# Designing a minibinder against a Paenibacillus phage portal protein

This site on a Paenibacillus phage portal protein poses a mixed chemical problem: its helices present leucine, isoleucine and aromatic side chains among charged ones. A binder has to cover the greasy patches without stranding the charges.

Target sequence, possibly a single domain: MNIEITSPSGQRLLSYLSGHYENSDIAKELLQSEGVEFDNLHRLIEETLNQNFVDTATWALERWENELAIPVDRNKPILERRSVVKSKIRGSGPATIELLKTVAQSYERGAIDVIDTVGEYSFEIRFIDTLGVPPNLHDMKAAIEEVKPAHLDVRYAFRYLTVAEVEGMTLQQLENTTLDKFAWG

Starting binder, 89 residues: GDDDDDYDLDEVLEKLKKFEDNPEIRKLLEEIKKVKERMIARIDKAFAGTPELAEAREKLKKKSASALARTVLEAFGGADPDLAFFLMN

The predicted pose of the binder on its target:
Amino acid sequence: MNIEITSPSGQRLLSYLSGHYENSDIAKELLQSEGVEFDNLHRLIEETLNQNFVDTATWALERWENELAIPVDRNKPILERRSVVKSKIRGSGPATIELLKTVAQSYERGAIDVIDTVGEYSFEIRFIDTLGVPPNLHDMKAAIEEVKPAHLDVRYAFRYLTVAEVEGMTLQQLENTTLDKFAWG
Amino acid sequence: GDDDDDYDLDEVLEKLKKFEDNPEIRKLLEEIKKVKERMIARIDKAFAGTPELAEAREKLKKKSASALARTVLEAFGGADPDLAFFLMN
């Protein structure tokens, strides 16, 4: 009486359909057969490809570069070419910016911003709150180099006291302020 | 209205064709097309004696194609997230 749909894809197919099909052995047989084929195809795709197809691409990399308007330079190391393609597929947008911000923020209590300079193959890490060179900058730079796309340059922009801010300080405040809070100390 | 969960199998296949010089992608394209053809043939066979259900027959083909597209995209998402992102956008 009831043919059991055991395939995950088959159960998904059944859920798309009205109750007219839920009680039909013929429909259930059809959906189970399709579901098994879809499940097998899913497995085949995973088994056929490495989890990082861009990271293993060789001959097809030029195709991706053309589709993404990246100049093809076959003399460039393959790993660098892959990194540029990877960045373009994901964008130098929210995901890459969020990763860099998360890493940088783990070394810095003050607010930071990460700004993508589209077309210049660079990112800027801008310190919003902390005045002068942050104390953990060396460790932060090392961590950023570990995670950033290899083809992208990273720049650091520091916050320094403005002339107006200095003019508003008392002598006591100036005496308590280290010289590294000024752009040219 | 439209079901916002529907996927366009033809669009996914068209984007995959851009990588068909890769032998692995070409193999997968062939297998996906075979699964699509068998899916259509099975539906047509199951409805062969019921021409009065033509609307249901075509609706099932559409939903099955969308489910196949979703299967393909999810499998690429597990195997190659960068390519899966391209195929979806």

All structures and binding effects here are computed, not measured. Each step alters the baseline, the best design so far. Substitutions are always in the binder, which meets the target mainly through its helices 2 and 3.

## Step 1: K to M at position 18, R to P at position 42, L to Y at position 68

Binder K18 pairs with target E67 and hydrogen-bonds to R63 through backbone. Binder R42 contacts target L30 and pairs with E37, while binder L68 rests on target F38. What does replacing them do?

Prediction: The design ranks far lower, with no reliable pose. Proline may disrupt helix 2, but the substitutions cannot be separated.

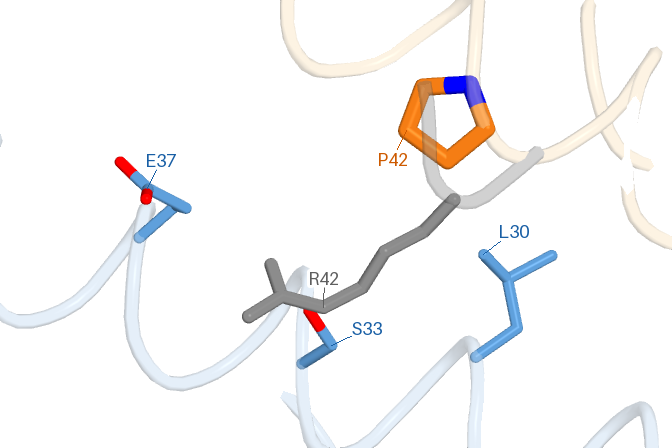
R to P at position 42 near target L30, S33 and E37, with the old side chain gray, the new one orange and target residues blue. These views use one predicted model apiece and draw its polar contacts as dashes; the description keeps to bonds found in a majority of the models.

## Step 2: E to M at position 24, L to I at position 28

In helix 2, E24 touches target T48, and L28 lies against target L44, I45, T48 and L49. How does this pair fare?

Prediction: Predicted affinity rises, and this becomes the baseline. Binder M24 adds target Q51, while binder I28 gives up L44. Removing a charge beside a greasy patch may help, though neither substitution is tested alone.

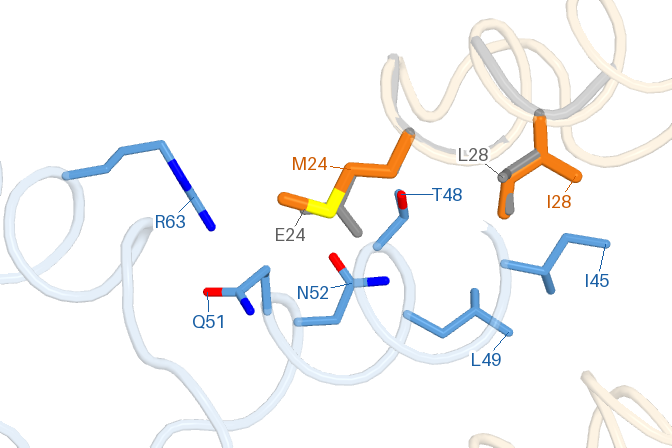
The substitutions at 24 and 28 near target I45, T48, L49 and Q51, with the old binder overlaid on the new pose.

## Step 3: K to F at position 27

Binder K27 only grazes target T48. What does an aromatic ring do here?

Prediction: The ranking holds level. The ring reaches target L44, apparently a contact of little value, and the baseline stays.

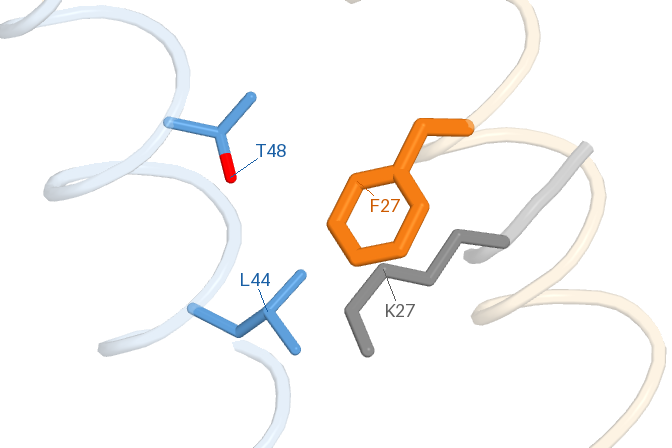
K to F at position 27 beside target L44 and T48.

## Step 4: G to S at position 1, M to D at position 24

Binder G1 has no lasting target contact, while M24 lies on target T48 and Q51. What follows from more polar residues?

Prediction: Predicted affinity barely moves, so neither is kept. Binder S1 stays free, and D24 retains target T48 and hydrogen-bonds to N52, perhaps offsetting the lost packing.

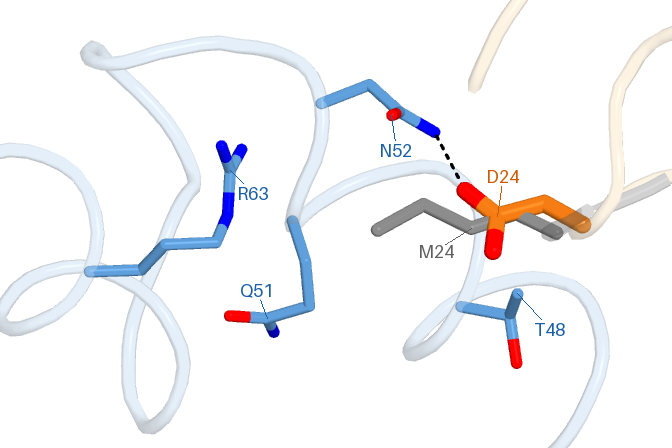
M to D at position 24 near target T48, Q51 and N52.

## Step 5: L to N at position 68

From helix 3, L68 meets target F38. How does a similarly sized amide compare?

Prediction: The substitution is predicted to diminish binding. Binder N68 still touches target F38, but a polar amide probably suits the ring less well. Nearby, the hydrogen bonds from binder S64 to target E34 and binder R70 to target Y16 disappear.

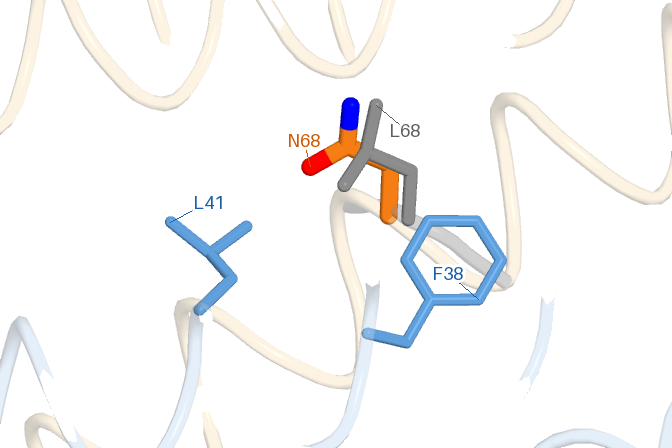
L to N at position 68 beside target F38 and L41.

## Step 6: R to Y at position 38, T to M at position 71, V to A at position 72

Binder R38 forms a salt bridge with target E37, T71 touches target F38 and H42, and V72 covers target I45. What happens when these change together?

Prediction: Predicted affinity falls sharply. Target E37 loses its bridges to both binder positions 38 and 42. Binder M71 trades target F38 for L41, and A72 scarcely reaches target I45. Any of these losses could contribute.

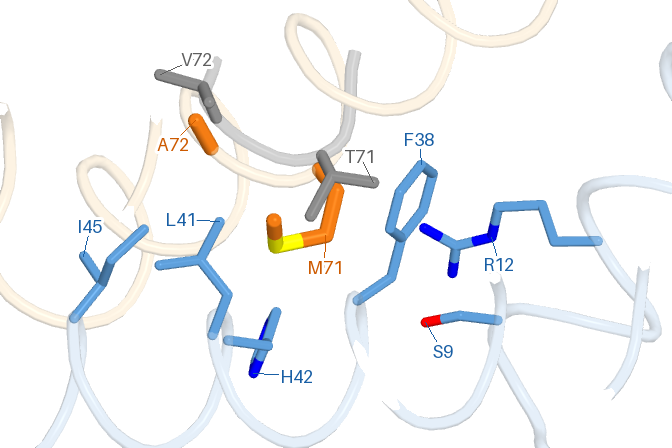
The substitutions at 71 and 72 near target F38, L41, H42 and I45.

## Step 7: V to M at position 35, L to M at position 68

Both old residues touch target F38, and binder V35 also meets target L41. How do flexible methionines compare?

Prediction: This design ranks lower. Both retain their partners and binder M35 adds target E37, but binder M39 loses target F38. The longer chains may disturb neighboring packing.

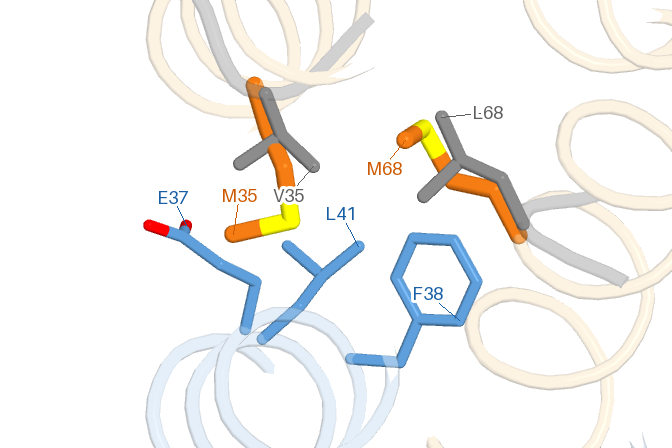
Methionines at 35 and 68 near target E37, F38 and L41.

## Step 8: E to R at position 31, L to A at position 68, V to P at position 72

Binder E31, L68 and V72 contact target L44, F38 and I45, respectively. What is the combined effect?

Prediction: The ranking drops steeply, and no dependable pose emerges. Proline within helix 3 and lost hydrophobic bulk are plausible causes, but neither is isolated.

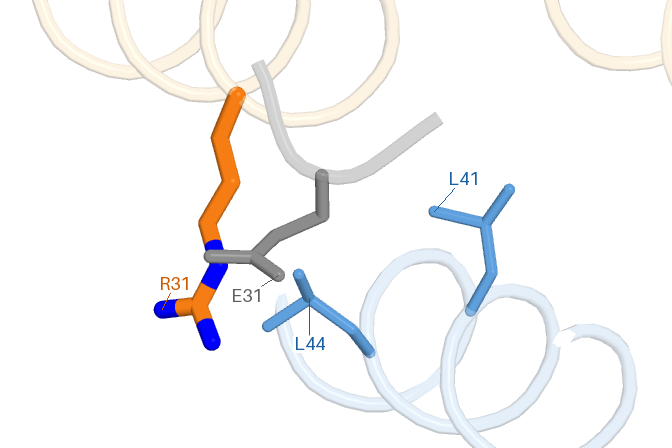
E to R at position 31 near target L41 and L44.

## Step 9: A to L at position 67, L to Y at position 68

Binder A67 touches target L13 and F38, and binder L68 shares that ring. What does extra bulk do?

Prediction: The pair is predicted to diminish binding greatly. Binder L67 adds target R12, while Y68 hydrogen-bonds to target E34 and spreads over E37, F38 and L41. Binder M39 loses target F38, so crowding may outweigh the new contacts.

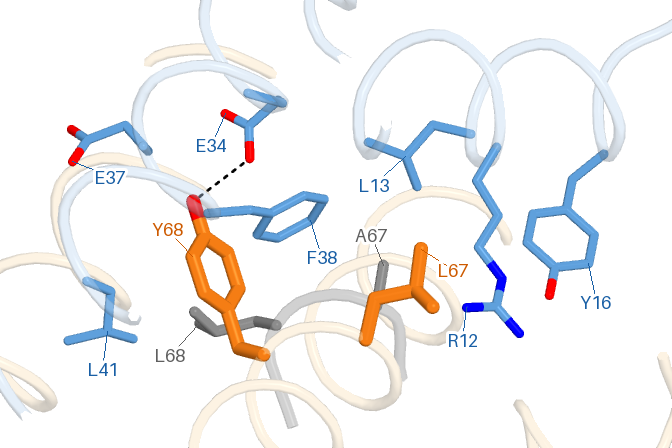
The substitutions at 67 and 68 near target R12, L13, E34, F38 and L41.

## Step 10: K to F at position 27, I to L at position 28, A to F at position 67

Binder K27 skims target T48, I28 covers target I45, T48 and L49, and A67 meets target L13 and F38. How does this more hydrophobic design rank?

Prediction: It ranks about level, leaving the baseline in place. Binder F27 and L28 reach target L44, and F67 adds target S9 and R12, without evident benefit.

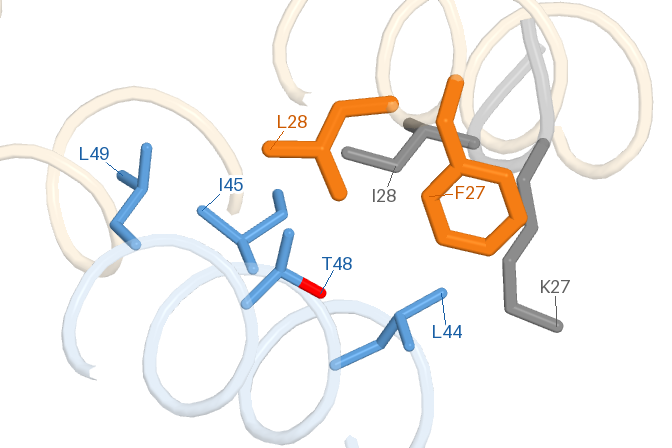
The substitutions at 27 and 28 beside target L44, I45, T48 and L49.

## Step 11: E to N at position 74, F to L at position 76, D to L at position 80

Binder E74 pairs with target R12, F76 covers target I45 and L49, and D80 brushes target F53. What comes of removing the acids and the ring?

Prediction: Predicted affinity is essentially unchanged, and nothing is kept. The salt bridge goes and binder L76 retains only target I45, while binder L80 picks up target L49. Losses and gains may cancel.

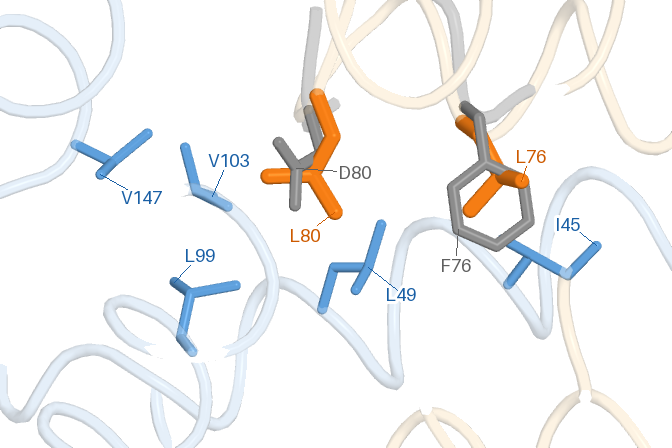
The substitutions at 76 and 80 near target I45 and L49, with the old binder overlaid on the new pose.

## Step 12: M to K at position 24, A to Y at position 75

Binder M24 contacts target T48 and Q51, and A75 faces target H42 and I45. What do a positive charge and a large ring bring?

Prediction: A large fall in predicted affinity follows. Binder K24 hydrogen-bonds to target N52, and Y75 extends to target E46 and L49, but binder I28 and I43 lose contacts. Tyrosine may wedge the helices apart, though lysine could also contribute.

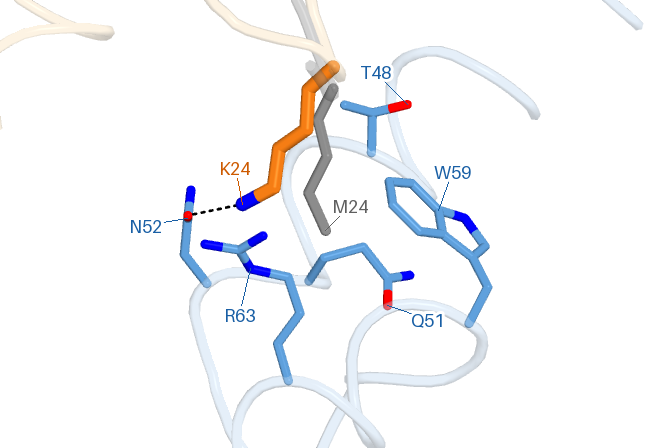
M to K at position 24 near target T48, Q51 and N52.

## Step 13: A to F at position 67

Binder A67 sits against target L13 and F38. What does phenylalanine do on its own?

Prediction: The ranking scarcely shifts, and alanine stays. The ring adds target S9, R12 and Y16, suggesting available room but little reward for filling it.

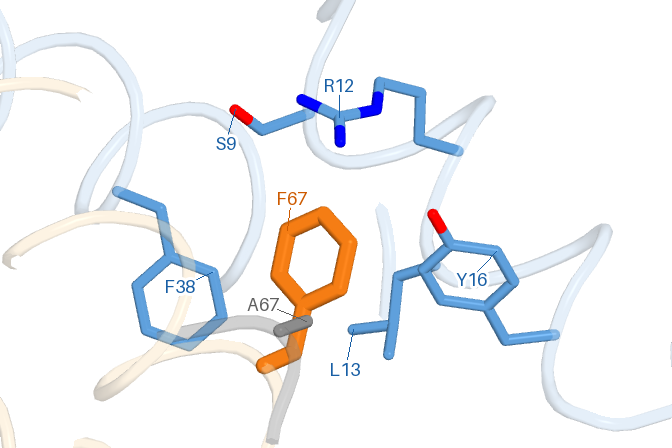
A to F at position 67 among target S9, R12, L13, Y16 and F38.

## Step 14: A to K at position 65

Binder A65, in helix 3, has no persistent target contact. Does a charge here matter?

Prediction: Predicted binding holds steady, probably because lysine finds no target partner either. The baseline stands.

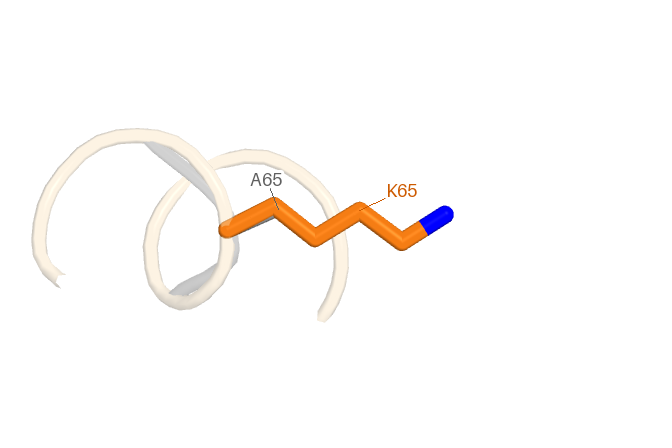
A to K at position 65, with the old binder overlaid on the new pose and no target residue close enough to draw.

## Step 15: F to Y at position 76

Binder F76 lies on target I45 and L49. What does an added hydroxyl do?

Prediction: The designs rank alike, so the baseline is unchanged. Tyrosine keeps the same partners, and its hydroxyl apparently adds little.

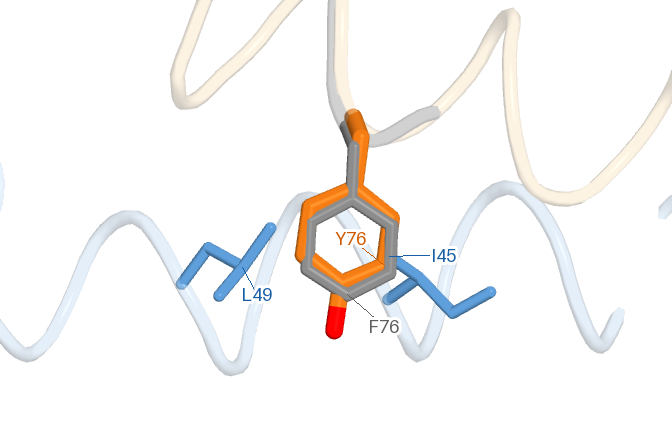
F to Y at position 76 beside target I45 and L49.

## Step 16: F to A at position 76

What happens when the same ring over target I45 and L49 gives way to a methyl group?

Prediction: The substitution is predicted to boost binding and enters the baseline. Alanine hardly reaches either residue, but binder N22 gains a hydrogen bond to target N52, binder I32 meets target I45, and binder A79 meets target E46. Removing bulk may let the helices settle better.

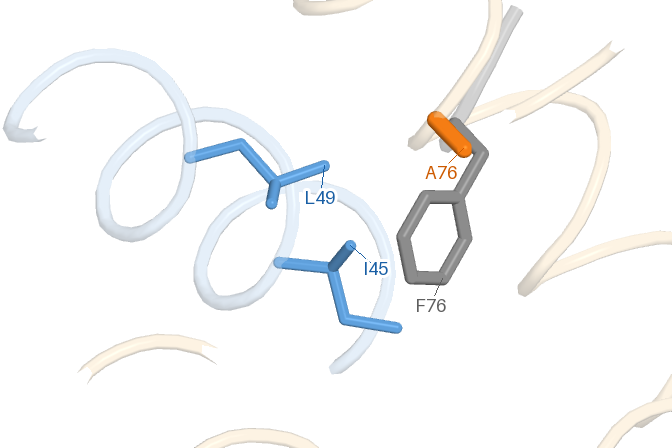
F to A at position 76 beside target I45 and L49.

## Step 17: V to N at position 35, R to M at position 70, A to G at position 75

Binder V35 contacts target F38 and L41, R70 lies against the like-charged target R12, and A75 touches target H42 and I45. How does this combination fare?

Prediction: It ranks higher and becomes the baseline. Binder N35 keeps its packing and hydrogen-bonds to the backbone of target E37. Binder M70 contacts target R12 without charge repulsion, and G75 makes only glancing contact. Each could help, but their shares are unknown.

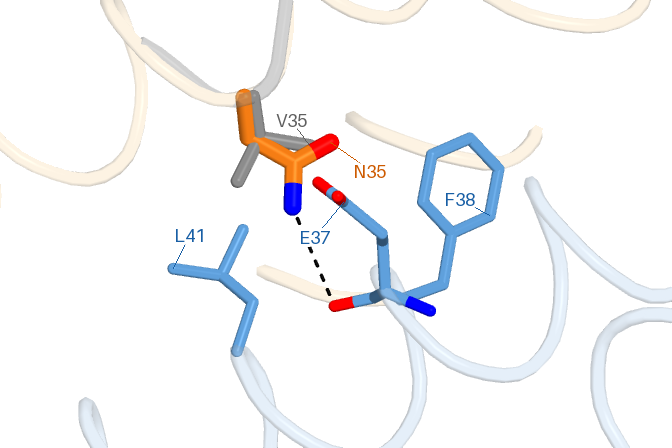
V to N at position 35 near target E37, F38 and L41.

## Step 18: S to R at position 64, L to Y at position 68, G to E at position 78

Binder S64 hydrogen-bonds to target E34, L68 rests on target F38, and G78 just brushes target E46. What do larger side chains do?

Prediction: Predicted affinity falls steeply, and the baseline stands. Binder R64 pairs with target E34, but binder E78 approaches the like-charged target E46. Binder Y68 adds target L41, while binder N35 loses its hydrogen bond and its contact with target F38. Repulsion and crowding may both contribute.

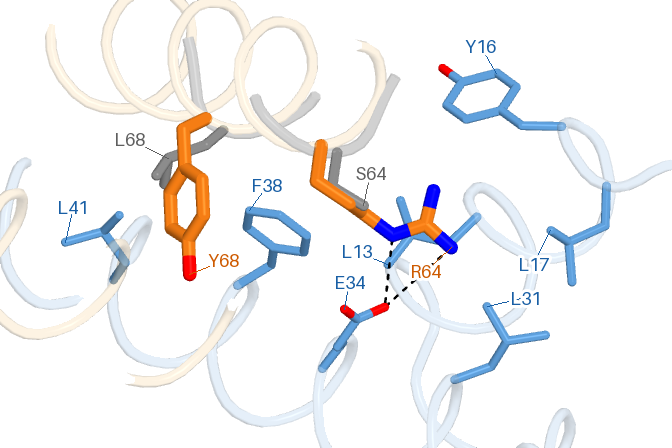
The substitutions at 64 and 68 near target L13, E34, F38 and L41.

## The resulting design

The best design comes from step 17, has a confidently modelled interface and ranks far above the start. It carries M24, I28, N35, M70, G75 and A76.

Final sequence: GDDDDDYDLDEVLEKLKKFEDNPMIRKILEEIKKNKERMIARIDKAFAGTPELAEAREKLKKKSASALAMTVLEGAGGADPDLAFFLMN

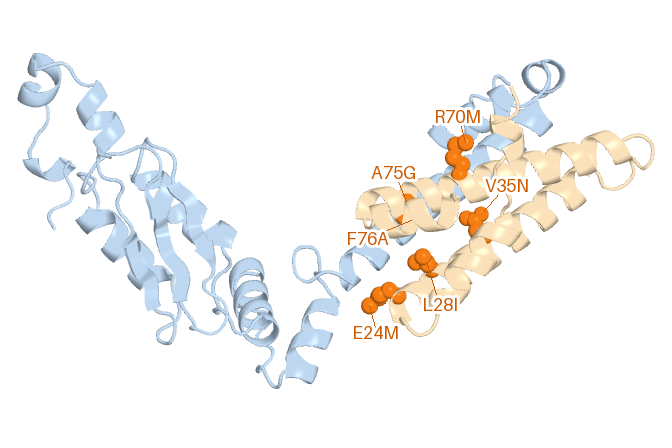
The whole final complex, with the target pale blue, the binder pale orange and side chains that differ from the start as orange spheres.

## What this target wants

The predictions favor compact hydrophobic packing along target F38, L41, I45 and L49, supplied by binder I28, I32, M39, L68 and V72, with T71 alongside. Leucine is the best-supported choice at 68: every design replacing it ranks lower, although only asparagine is tested alone. Small residues are favored at 76 and, less certainly, at 75.

Around this patch, the favored design pairs binder R38 and R42 with target E37, hydrogen-bonds N35 to that residue's backbone and S64 to target E34, and sets neutral M70 and acidic E74 against target R12. Binder M24 covers target T48 and Q51, though aspartate appears tolerated there.

The predictions give no reward for added rings at 27 or 67. From combined substitutions, they tentatively argue against prolines within the contacting helices, tyrosine at 68 or 75, losing the salt bridges to target E37, and placing an acid beside target E46.